# An antibody Fv against an ArnR1-like winged helix domain

This site mixes long, positively charged side chains with exposed aliphatic and aromatic ones. A binder has to accommodate charges that are costly to take out of water while covering the nonpolar surface beside them. The target was an ArnR1-like winged helix-turn-helix domain-containing protein from a Thermoprotei archaeon, possibly a single domain of it.

Target sequence: MRRGRRSKLEIYASILEAIKRERKCRVTRILLYANLSYDRLIKYLTDLEKAGLIEKEKHNRGVYYRVTAKGDEFLKEYQRIVKFIESFGLRL

Starting Fv: VH: QVQLVQSGAEVKKPGSSVKVSCKASGGTFSNYYVGWVRQAPGQGLEWVGSVDFDDGNTNYARKFQGRVTITADKSSNIAYMELTSLRFEDTAVYYCARYGGGGYYSNSPINLYGMDVWGQGTTVTVSS VL: QSALTQPPSASGSPGQSVTISCTGTYNDDDDDVIVSWYQQHAGKVPKLMIFEDIIRPSGVPDRFSGSKSGNTASLTVSGLQAEDEADYYCSSGRVSSNKDVFGGGTKLTVL

Modelled complex:
């Protein structure tokens, strides 16, 4: 049963996937792909940066995000977990 | 809540100078950019320039380059805009505004593009 | 930075949607253009309605929305109300720059 909300794990993965779609990814692009409110997204981006899964390039008027090698590894392991769960006929 | 309080209205003659002040009250300019925007009677908003309040680095619209000086006084939490060689067409309301976000060096991803806190405006009238 | 062009006026009836355009917003390959929108009621100071192309500050009703595609940024006001009658300005600056430019403004009339 899903309560209509994604787990934190699903949200982290969707943010990483959103950032990877763009060579230079601004927060507005992440918002559009990840389907989050701005306040919620900022909190998750902070988590991901602290964990070393993303990094940011600060400029005068904005921030570009990119996924680190650790973030790529995290996303690969997430995808492996999703495939494993689905092999039992379950969904996240 | 932060308020920006500007100096009072000025009446100036052509060829003179005006210096408008903008003080942050209930908050700070530290870690923020401060912008200056003017509006002539019946006209639109026109960007004049900005200052990084921490390092004093300035940027001016090309139209005002050479006539405007924007400064930051960190000790008093006041930004200034001085416009020299005044002309009749400089008659306008001059606004200061603080750009949103936590400043350039903040860990916040909120950027510096929106002016989210505005002063009340200072009317400068240039007449003979 | 390129000049920003807005229509000088727009109008709609209560409950309708109105979109105000702002052209001159092309990104460069390595340096995006960031758009903000301001509302100014007669005799009042401007108010930030949209920043970073699409984001509403806290306290701005969700019937105000921004978008940006190619050379055009847009402000859409849905469910038009009498208090929405005001002047609307776009502004822009590049990610790498501290310089801004304003559009000429659009007077929105609620019929």
């Amino acid at each position: 049963m899903r309560r209509g909300r994604r787990s934190k794990l699903e949200i982290y993965a969707s943010i990483l996937e959103a950032i990877k779609r763009e060579r230079k990814c601004r927060v507005t692009r992440i918002l559009l792909y990840a389907n989050l409110s701005y306040d919620r997204l900022i909190k998750y981006l902070t988590d991901l940066e602290k964990a070393g899964l993303i990094e940011k390039e600060k400029h005068n008027r904005g921030v570009y995000y990119r996924v680190t090698a650790k973030g790529d590894e995290f996303l690969k392991e997430y995808q492996r977990i999703v495939k494993f769960i689905e092999s039992f006929g379950l969904r996240l | 809540q932060v308020q920006l309080v500007q100096s009072g209205a000025e009446v100036k003659k052509p060829g003179s100078s005006v210096k408008v002040s903008c003080k942050a009250s209930g908050g700070t300019f530290s870690n923020y950019y401060v912008g200056w925007v003017r509006q002539a009677p019946g006209q639109g908003l026109e960007w004049v320039g900005s200052v990084d309040f921490d390092d004093g680095n300035t940027n001016y619209a090309r139209k005002f380059q050479g006539r405007v000086t924007i400064t930051a006084d960190k000790s008093s939490n006041i930004a200034y805009m001085e416009l020299t060689s005044l002309r009749f067409e400089d008659t306008a309301v001059y606004y200061c505004a603080r750009y949103g976000g936590g400043g350039y060096y903040s860990n916040s991803p909120i950027n510096l593009y929106g002016m989210d806190v505005w002063g009340q405006g200072t009317t400068v009238t240039v007449s003979s | 930075q390129s000049a920003l062009t807005q229509p000088p006026s727009a109008s709609g009836s209560p409950g309708q949607s109105v979109t105000i355009s702002c052209t001159g917003t092309y990104n460069d390959d390595d340096d995006d253009v960031i758009v903000s929108w301001y509302q100014q009621h007669a005799g009042k100071v401007p108010k930030l309605m949209i920043f970073e192309d699409i984001i509403r500050p806290s306290g701005v009703p969700d019937r105000f929305s921004g978008s940006k595609s190619g050379n055009t940024a847009s402000l859409t006001v849905s469910g038009l109300q009498a208090e929405d009658e005001a002047d609307y300005y776009c502004s822009s600056g590049r990610v790498s720059s501290n310089k801004d430019v304003f559009g000429g403004g659009t007077k929105l009339t609620v019929l």

All structures and binding outcomes here were computed predictions, with nothing measured in an assay. Binder residues are marked HC (heavy chain) or LC (light chain), and unmarked residues belong to the target. Numbering runs sequentially along each chain.

## The CDR3 loops and the rim of the site

Trial 1 put lysine in place of LC Val95, in CDR-L3, and the design was predicted to bind worse. The valine had rested against His59 and Tyr64, its backbone hydrogen bonded to that of Arg61. With lysine, the complex could not be placed reliably, so a poor fit for a long cation near Arg61 is only an inference. The starting Fv remained the working design.

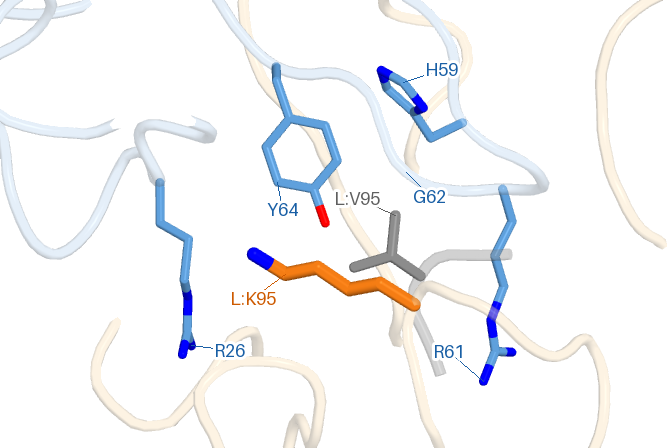
Lysine (orange) in place of LC Val95 (gray), with target His59, Arg61 and Tyr64 in blue. The close-ups each come from a single predicted structure, whose polar contacts are dashed; only those that persist from model to model count as bonds in the text.

Trial 2 combined threonine in place of HC Ile110 with methionine in place of HC Tyr113, both in CDR-H3, and was expected to give a stronger binder. Threonine kept the isoleucine's contact with the helix residue Tyr38 and added a hydrogen bond to it. Methionine only grazed Tyr38, whereas the tyrosine had lain against Gly62. A small hydroxyl side chain plausibly suits the partly polar Tyr38, but neither mutation was tested alone. Both entered the working design.

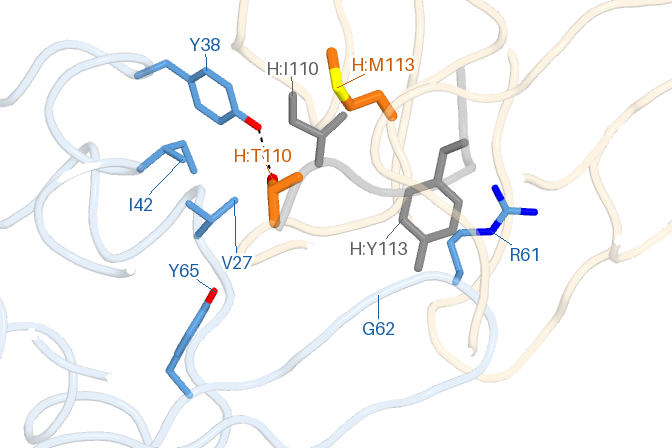
Threonine in place of HC Ile110 and methionine in place of HC Tyr113, with target Tyr38, Ile42, Arg61 and Gly62.

In trial 3, glutamate in place of LC Asp29, in CDR-L1, left predicted binding about the same. Either acid only brushed Arg23, so the extra reach gained nothing evident, and aspartate stayed.

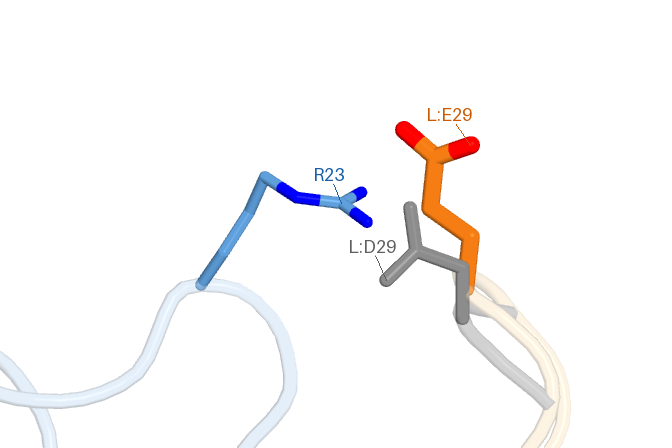
Glutamate in place of LC Asp29, with target Arg23.

With serine in place of HC Tyr104, in CDR-H3, the trial 4 design was predicted to bind worse. The ring had covered Lys58 and His59 on a target strand, while serine, probably too short, held no lasting contact. Hydrogen bonds from HC Ser106 to Lys58 and from HC Thr110 to Tyr38 also disappeared. Tyrosine was kept.

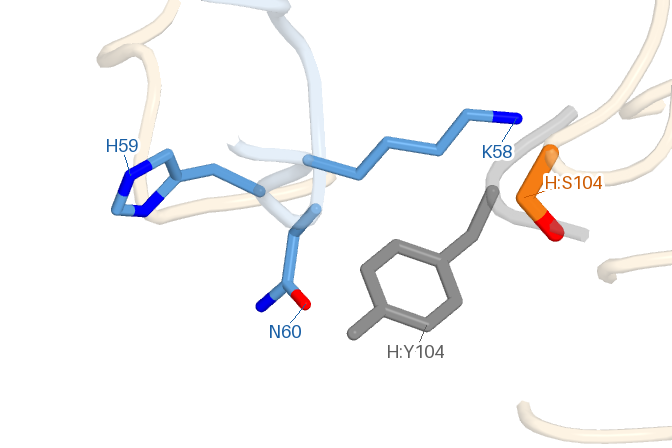
Serine in place of HC Tyr104, with target Lys58, His59 and Asn60.

Trial 5 paired leucine in place of HC Thr110 with lysine in place of LC Arg94, in CDR-L3, and was expected to yield a weaker binder. Leucine still touched Tyr38 but had no hydroxyl to bond with it. Lysine only skimmed Arg61, where the arginine had made a backbone hydrogen bond. Either loss could have mattered, and both mutations were dropped.

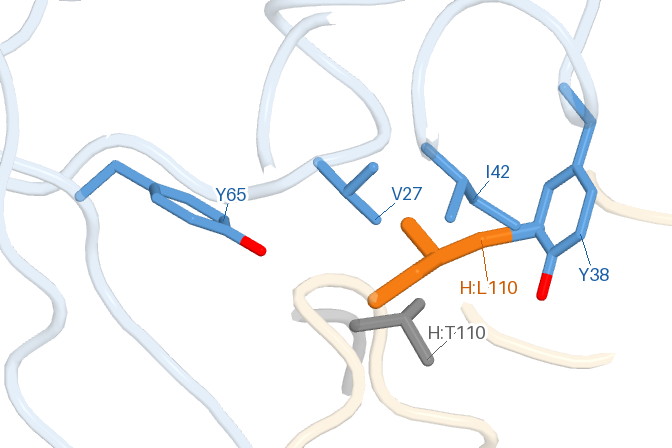
Leucine in place of HC Thr110, with target Val27, Tyr38, Ile42 and Tyr65.

## The light chain at Arg26 and the wing

Trial 6 placed tyrosine in CDR-L2 in place of LC Asp53, and the Fv was predicted to bind worse. The aspartate had formed a salt bridge with Arg26. No dependable binding geometry emerged for the mutant, so contacts could not show whether bulk or lost charge was responsible. The working design stood.

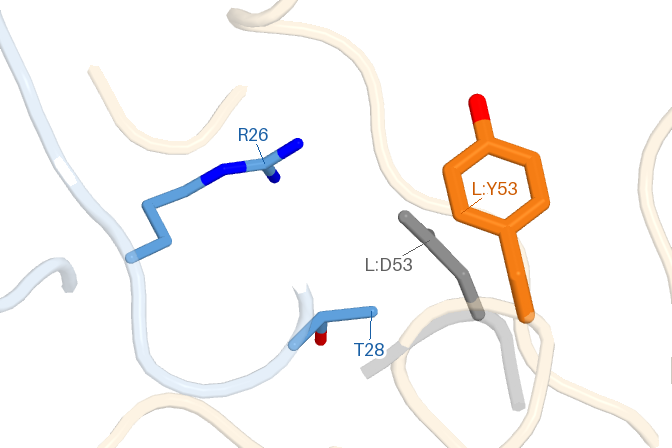
Tyrosine in place of LC Asp53, with target Arg26 and Thr28.

Histidine in place of LC Ser96, in CDR-L3, made no clear difference to predicted binding in trial 7. On the target's wing, its strand hairpin, a backbone hydrogen bond to Asn60 gave way to packing and hydrogen bonding with His59. CDR-H3 meanwhile lost contacts with Lys56 and Lys58, perhaps cancelling the gain. The mutation was not adopted.

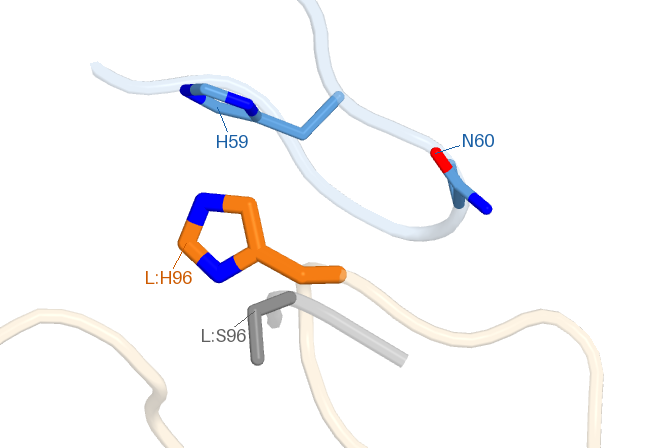
Histidine in place of LC Ser96, with target His59 and Asn60.

Trial 8, with glutamine in place of LC Asp53 and valine in place of LC Ile55, was expected to produce a weaker binder. Valine preserved the contacts with Leu31 and Tyr38 and added Thr28, but glutamine let go of Arg26. Salt bridges from LC Asp30 to Arg23 and from LC Asp32 to Arg26 went too. That wider loss of charge pairing may explain the result, though it cannot be assigned to either mutation. Neither was kept.

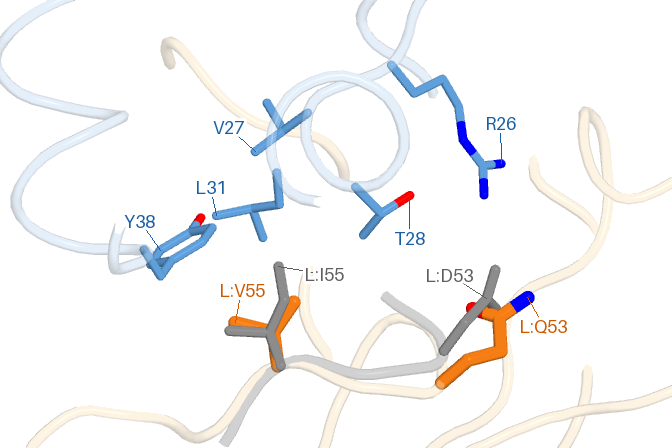
Glutamine in place of LC Asp53 and valine in place of LC Ile55, with target Arg26, Thr28, Leu31 and Tyr38.

In trial 9, tyrosine in place of LC Gly93, in CDR-L3, gave a design predicted to bind better. Glycine had scarcely reached Arg61 at the wing's tip, whereas tyrosine lay against it and hydrogen bonded to its backbone. HC Tyr33 and HC Tyr99 also closed on Arg61, although CDR-H3 gave up contacts with Lys56 and Lys58. Aromatic rings suit arginine's flat cationic group, which probably contributed. This became the working design.

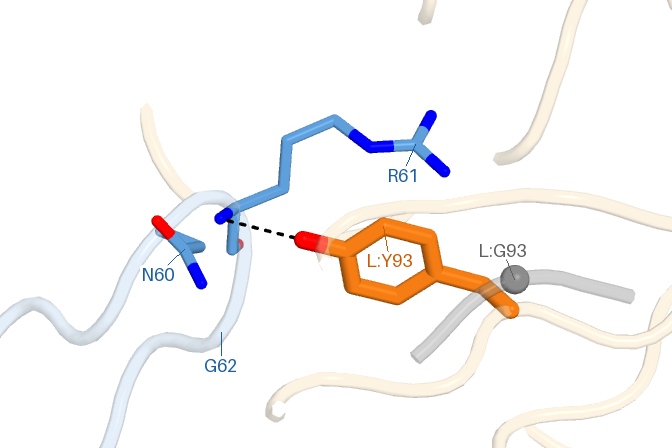
Tyrosine in place of LC Gly93, with target Asn60, Arg61 and Gly62.

Trial 10 put aspartate in place of LC Tyr93, and the result was expected to be a weaker binder. A salt bridge to Arg61 replaced the ring's packing and hydrogen bond, and HC Leu112 left Gly62. Covering this arginine appeared to be worth more here than pairing its charge, so tyrosine stayed.

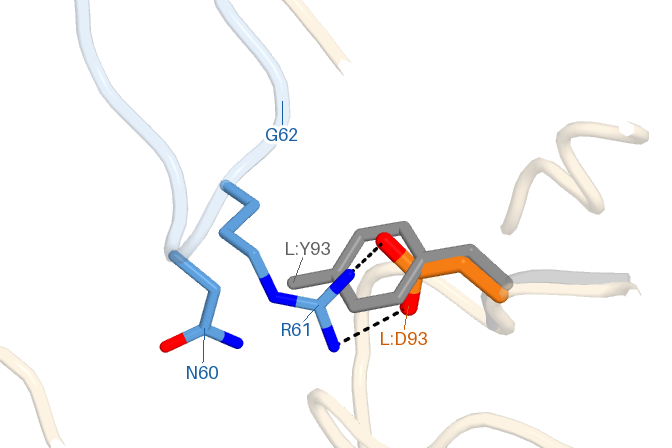
Aspartate in place of LC Tyr93, with target Asn60, Arg61 and Gly62.

With methionine in place of LC Asp53, the trial 11 design was predicted to bind better. The Arg26 salt bridge vanished and methionine found no stable partner, so local contacts do not explain the gain. The effect may have been indirect: HC Thr110 now met Ile42, and HC Leu112 and HC Met113 made backbone hydrogen bonds to Arg61. Methionine was carried forward.

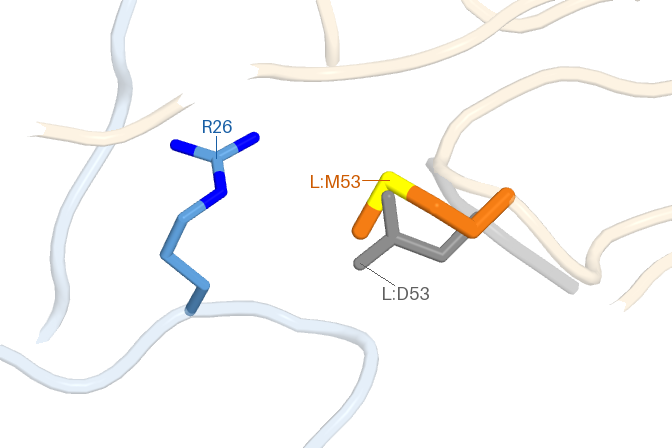
Methionine in place of LC Asp53, with target Arg26.

## The helical face and Lys58

Trial 12 joined isoleucine in place of HC Thr110 with lysine in place of LC Ile54, in CDR-L2, and the design was predicted to bind far worse. The new isoleucine lost Ile42 and only grazed Tyr38, Val63 and Tyr65, while lysine failed to hold Thr28. The CDR-H3 backbone bonds to Arg61 also broke. This trial alone could not separate the mutations, and both were discarded.

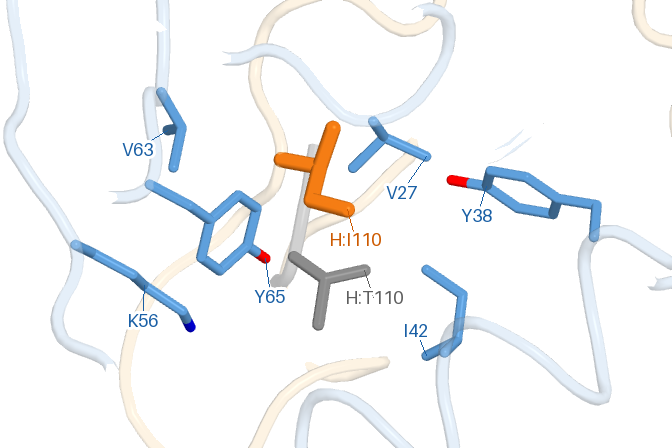
Isoleucine in place of HC Thr110, with target Tyr38, Ile42, Val63 and Tyr65.

In trial 13, glycine in place of HC Asp52, in CDR-H2, was expected to leave binding about level. A salt bridge to Lys58 was lost while HC Asn57 gained a hydrogen bond to Asn60, possibly in compensation. The working design kept its aspartate.

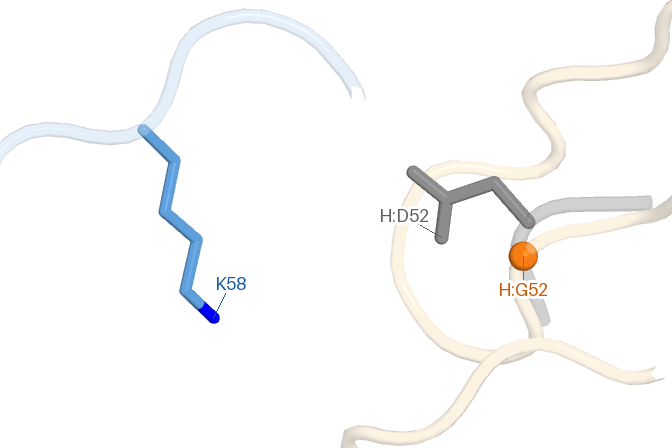
Glycine in place of HC Asp52, with target Lys58.

Trial 14 tested lysine in place of LC Ile54 alone and was expected to give a much weaker binder. Packing against Thr28 dwindled to a glancing contact with Leu32, and CDR-H3 again lost Ile42 and its backbone bonds to Arg61. A cation probably fits badly on this largely nonpolar helix. The lysine, which could by itself account for trial 12, was rejected.

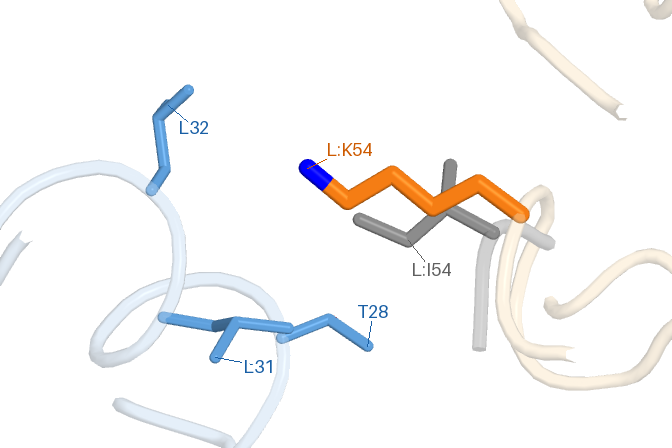
Lysine in place of LC Ile54, with target Thr28, Leu31 and Leu32.

Tyrosine in place of the framework residue LC Phe51, in trial 15, gave an Fv predicted to bind far worse. Phenylalanine had packed against Tyr38, but tyrosine made no persistent contact, and the binder shifted, losing contacts with Val27 and Ile42. There may have been no room or partner for the added hydroxyl. Phenylalanine was retained.

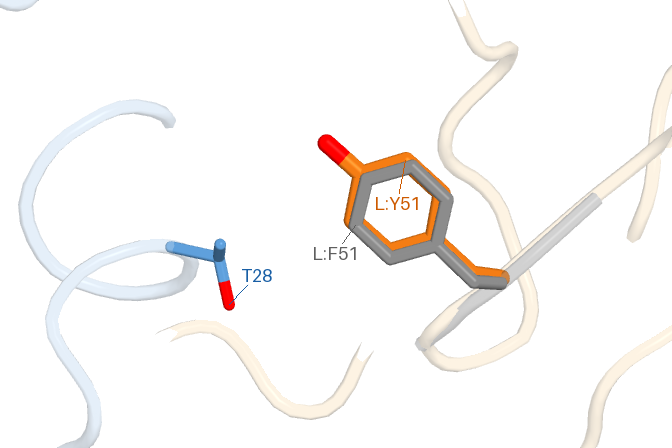
Tyrosine in place of LC Phe51, with target Thr28 and the old binder laid onto the new pose.

## CDR-L1 at Arg26 and Tyr64

Trial 16 put glutamine in place of LC Asp32, and the design was predicted to bind worse. Aspartate had both touched and hydrogen bonded to Tyr64. Glutamine bonded to Arg26 instead, and LC Val95 came away from His59, suggesting a looser hold on the wing despite new bonds from HC Ser108 to Lys56. The mutation was set aside.

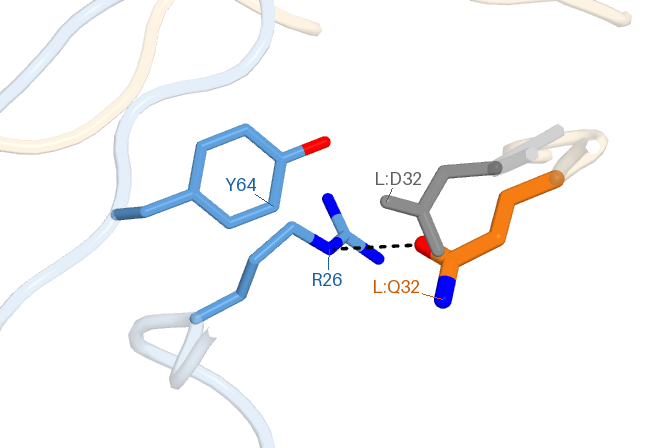
Glutamine in place of LC Asp32, with target Arg26 and Tyr64.

In trial 17, tyrosine in place of LC Ile34 was expected to make a weaker binder. It kept the packing against Arg26 and added a hydrogen bond, but LC Asp32 lost its bond to Tyr64, LC Glu52 left Val27, and HC Met113 no longer lay against Arg61. The larger ring may have displaced its neighbours, and it was not kept.

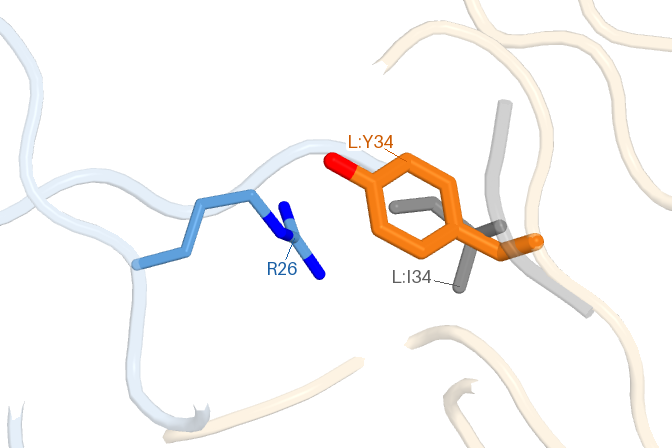
Tyrosine in place of LC Ile34, with target Arg26.

## The whole interface

The best design came from trial 11 and carried HC Thr110, HC Met113, LC Met53 and LC Tyr93. It was predicted to bind far better than the starting Fv, with moderate confidence in the modelled interface.

Final Fv: VH: QVQLVQSGAEVKKPGSSVKVSCKASGGTFSNYYVGWVRQAPGQGLEWVGSVDFDDGNTNYARKFQGRVTITADKSSNIAYMELTSLRFEDTAVYYCARYGGGGYYSNSPTNLMGMDVWGQGTTVTVSS VL: QSALTQPPSASGSPGQSVTISCTGTYNDDDDDVIVSWYQQHAGKVPKLMIFEMIIRPSGVPDRFSGSKSGNTASLTVSGLQAEDEADYYCSSYRVSSNKDVFGGGTKLTVL

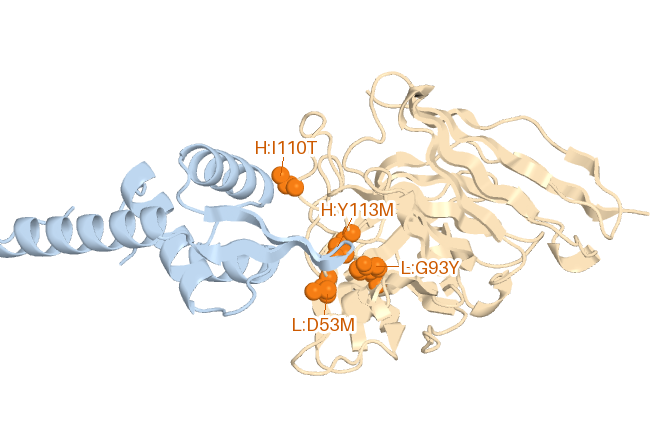
The final complex, with the target pale blue, the binder pale orange and side chains that differ from the start as orange spheres.

At the wing, the predictions favored aromatic cover for Arg61, with tyrosine at LC 93 preferred to glycine or aspartate and joined by HC Tyr33 and HC Tyr99. They also favored keeping LC Val95 beside His59 and LC Asp32 beside Tyr64. On the helices they favored nonpolar side chains, especially LC Ile54 on Thr28 and LC Phe51 on Tyr38. Threonine at HC 110 and methionine at HC 113 were supported only in combination.

Salt bridges persisted from LC Asp30 to Arg23, LC Glu52 to Arg26 and LC Asp100 to Arg61, though those acids were never mutated. The bridges from HC Asp52 and LC Asp53 were dispensable, but methionine was the only replacement favored at LC 53. The predictions argued against lysine at LC 54 or LC 95, tyrosine at LC 34, LC 51 or LC 53, and shrinking HC Tyr104 to serine.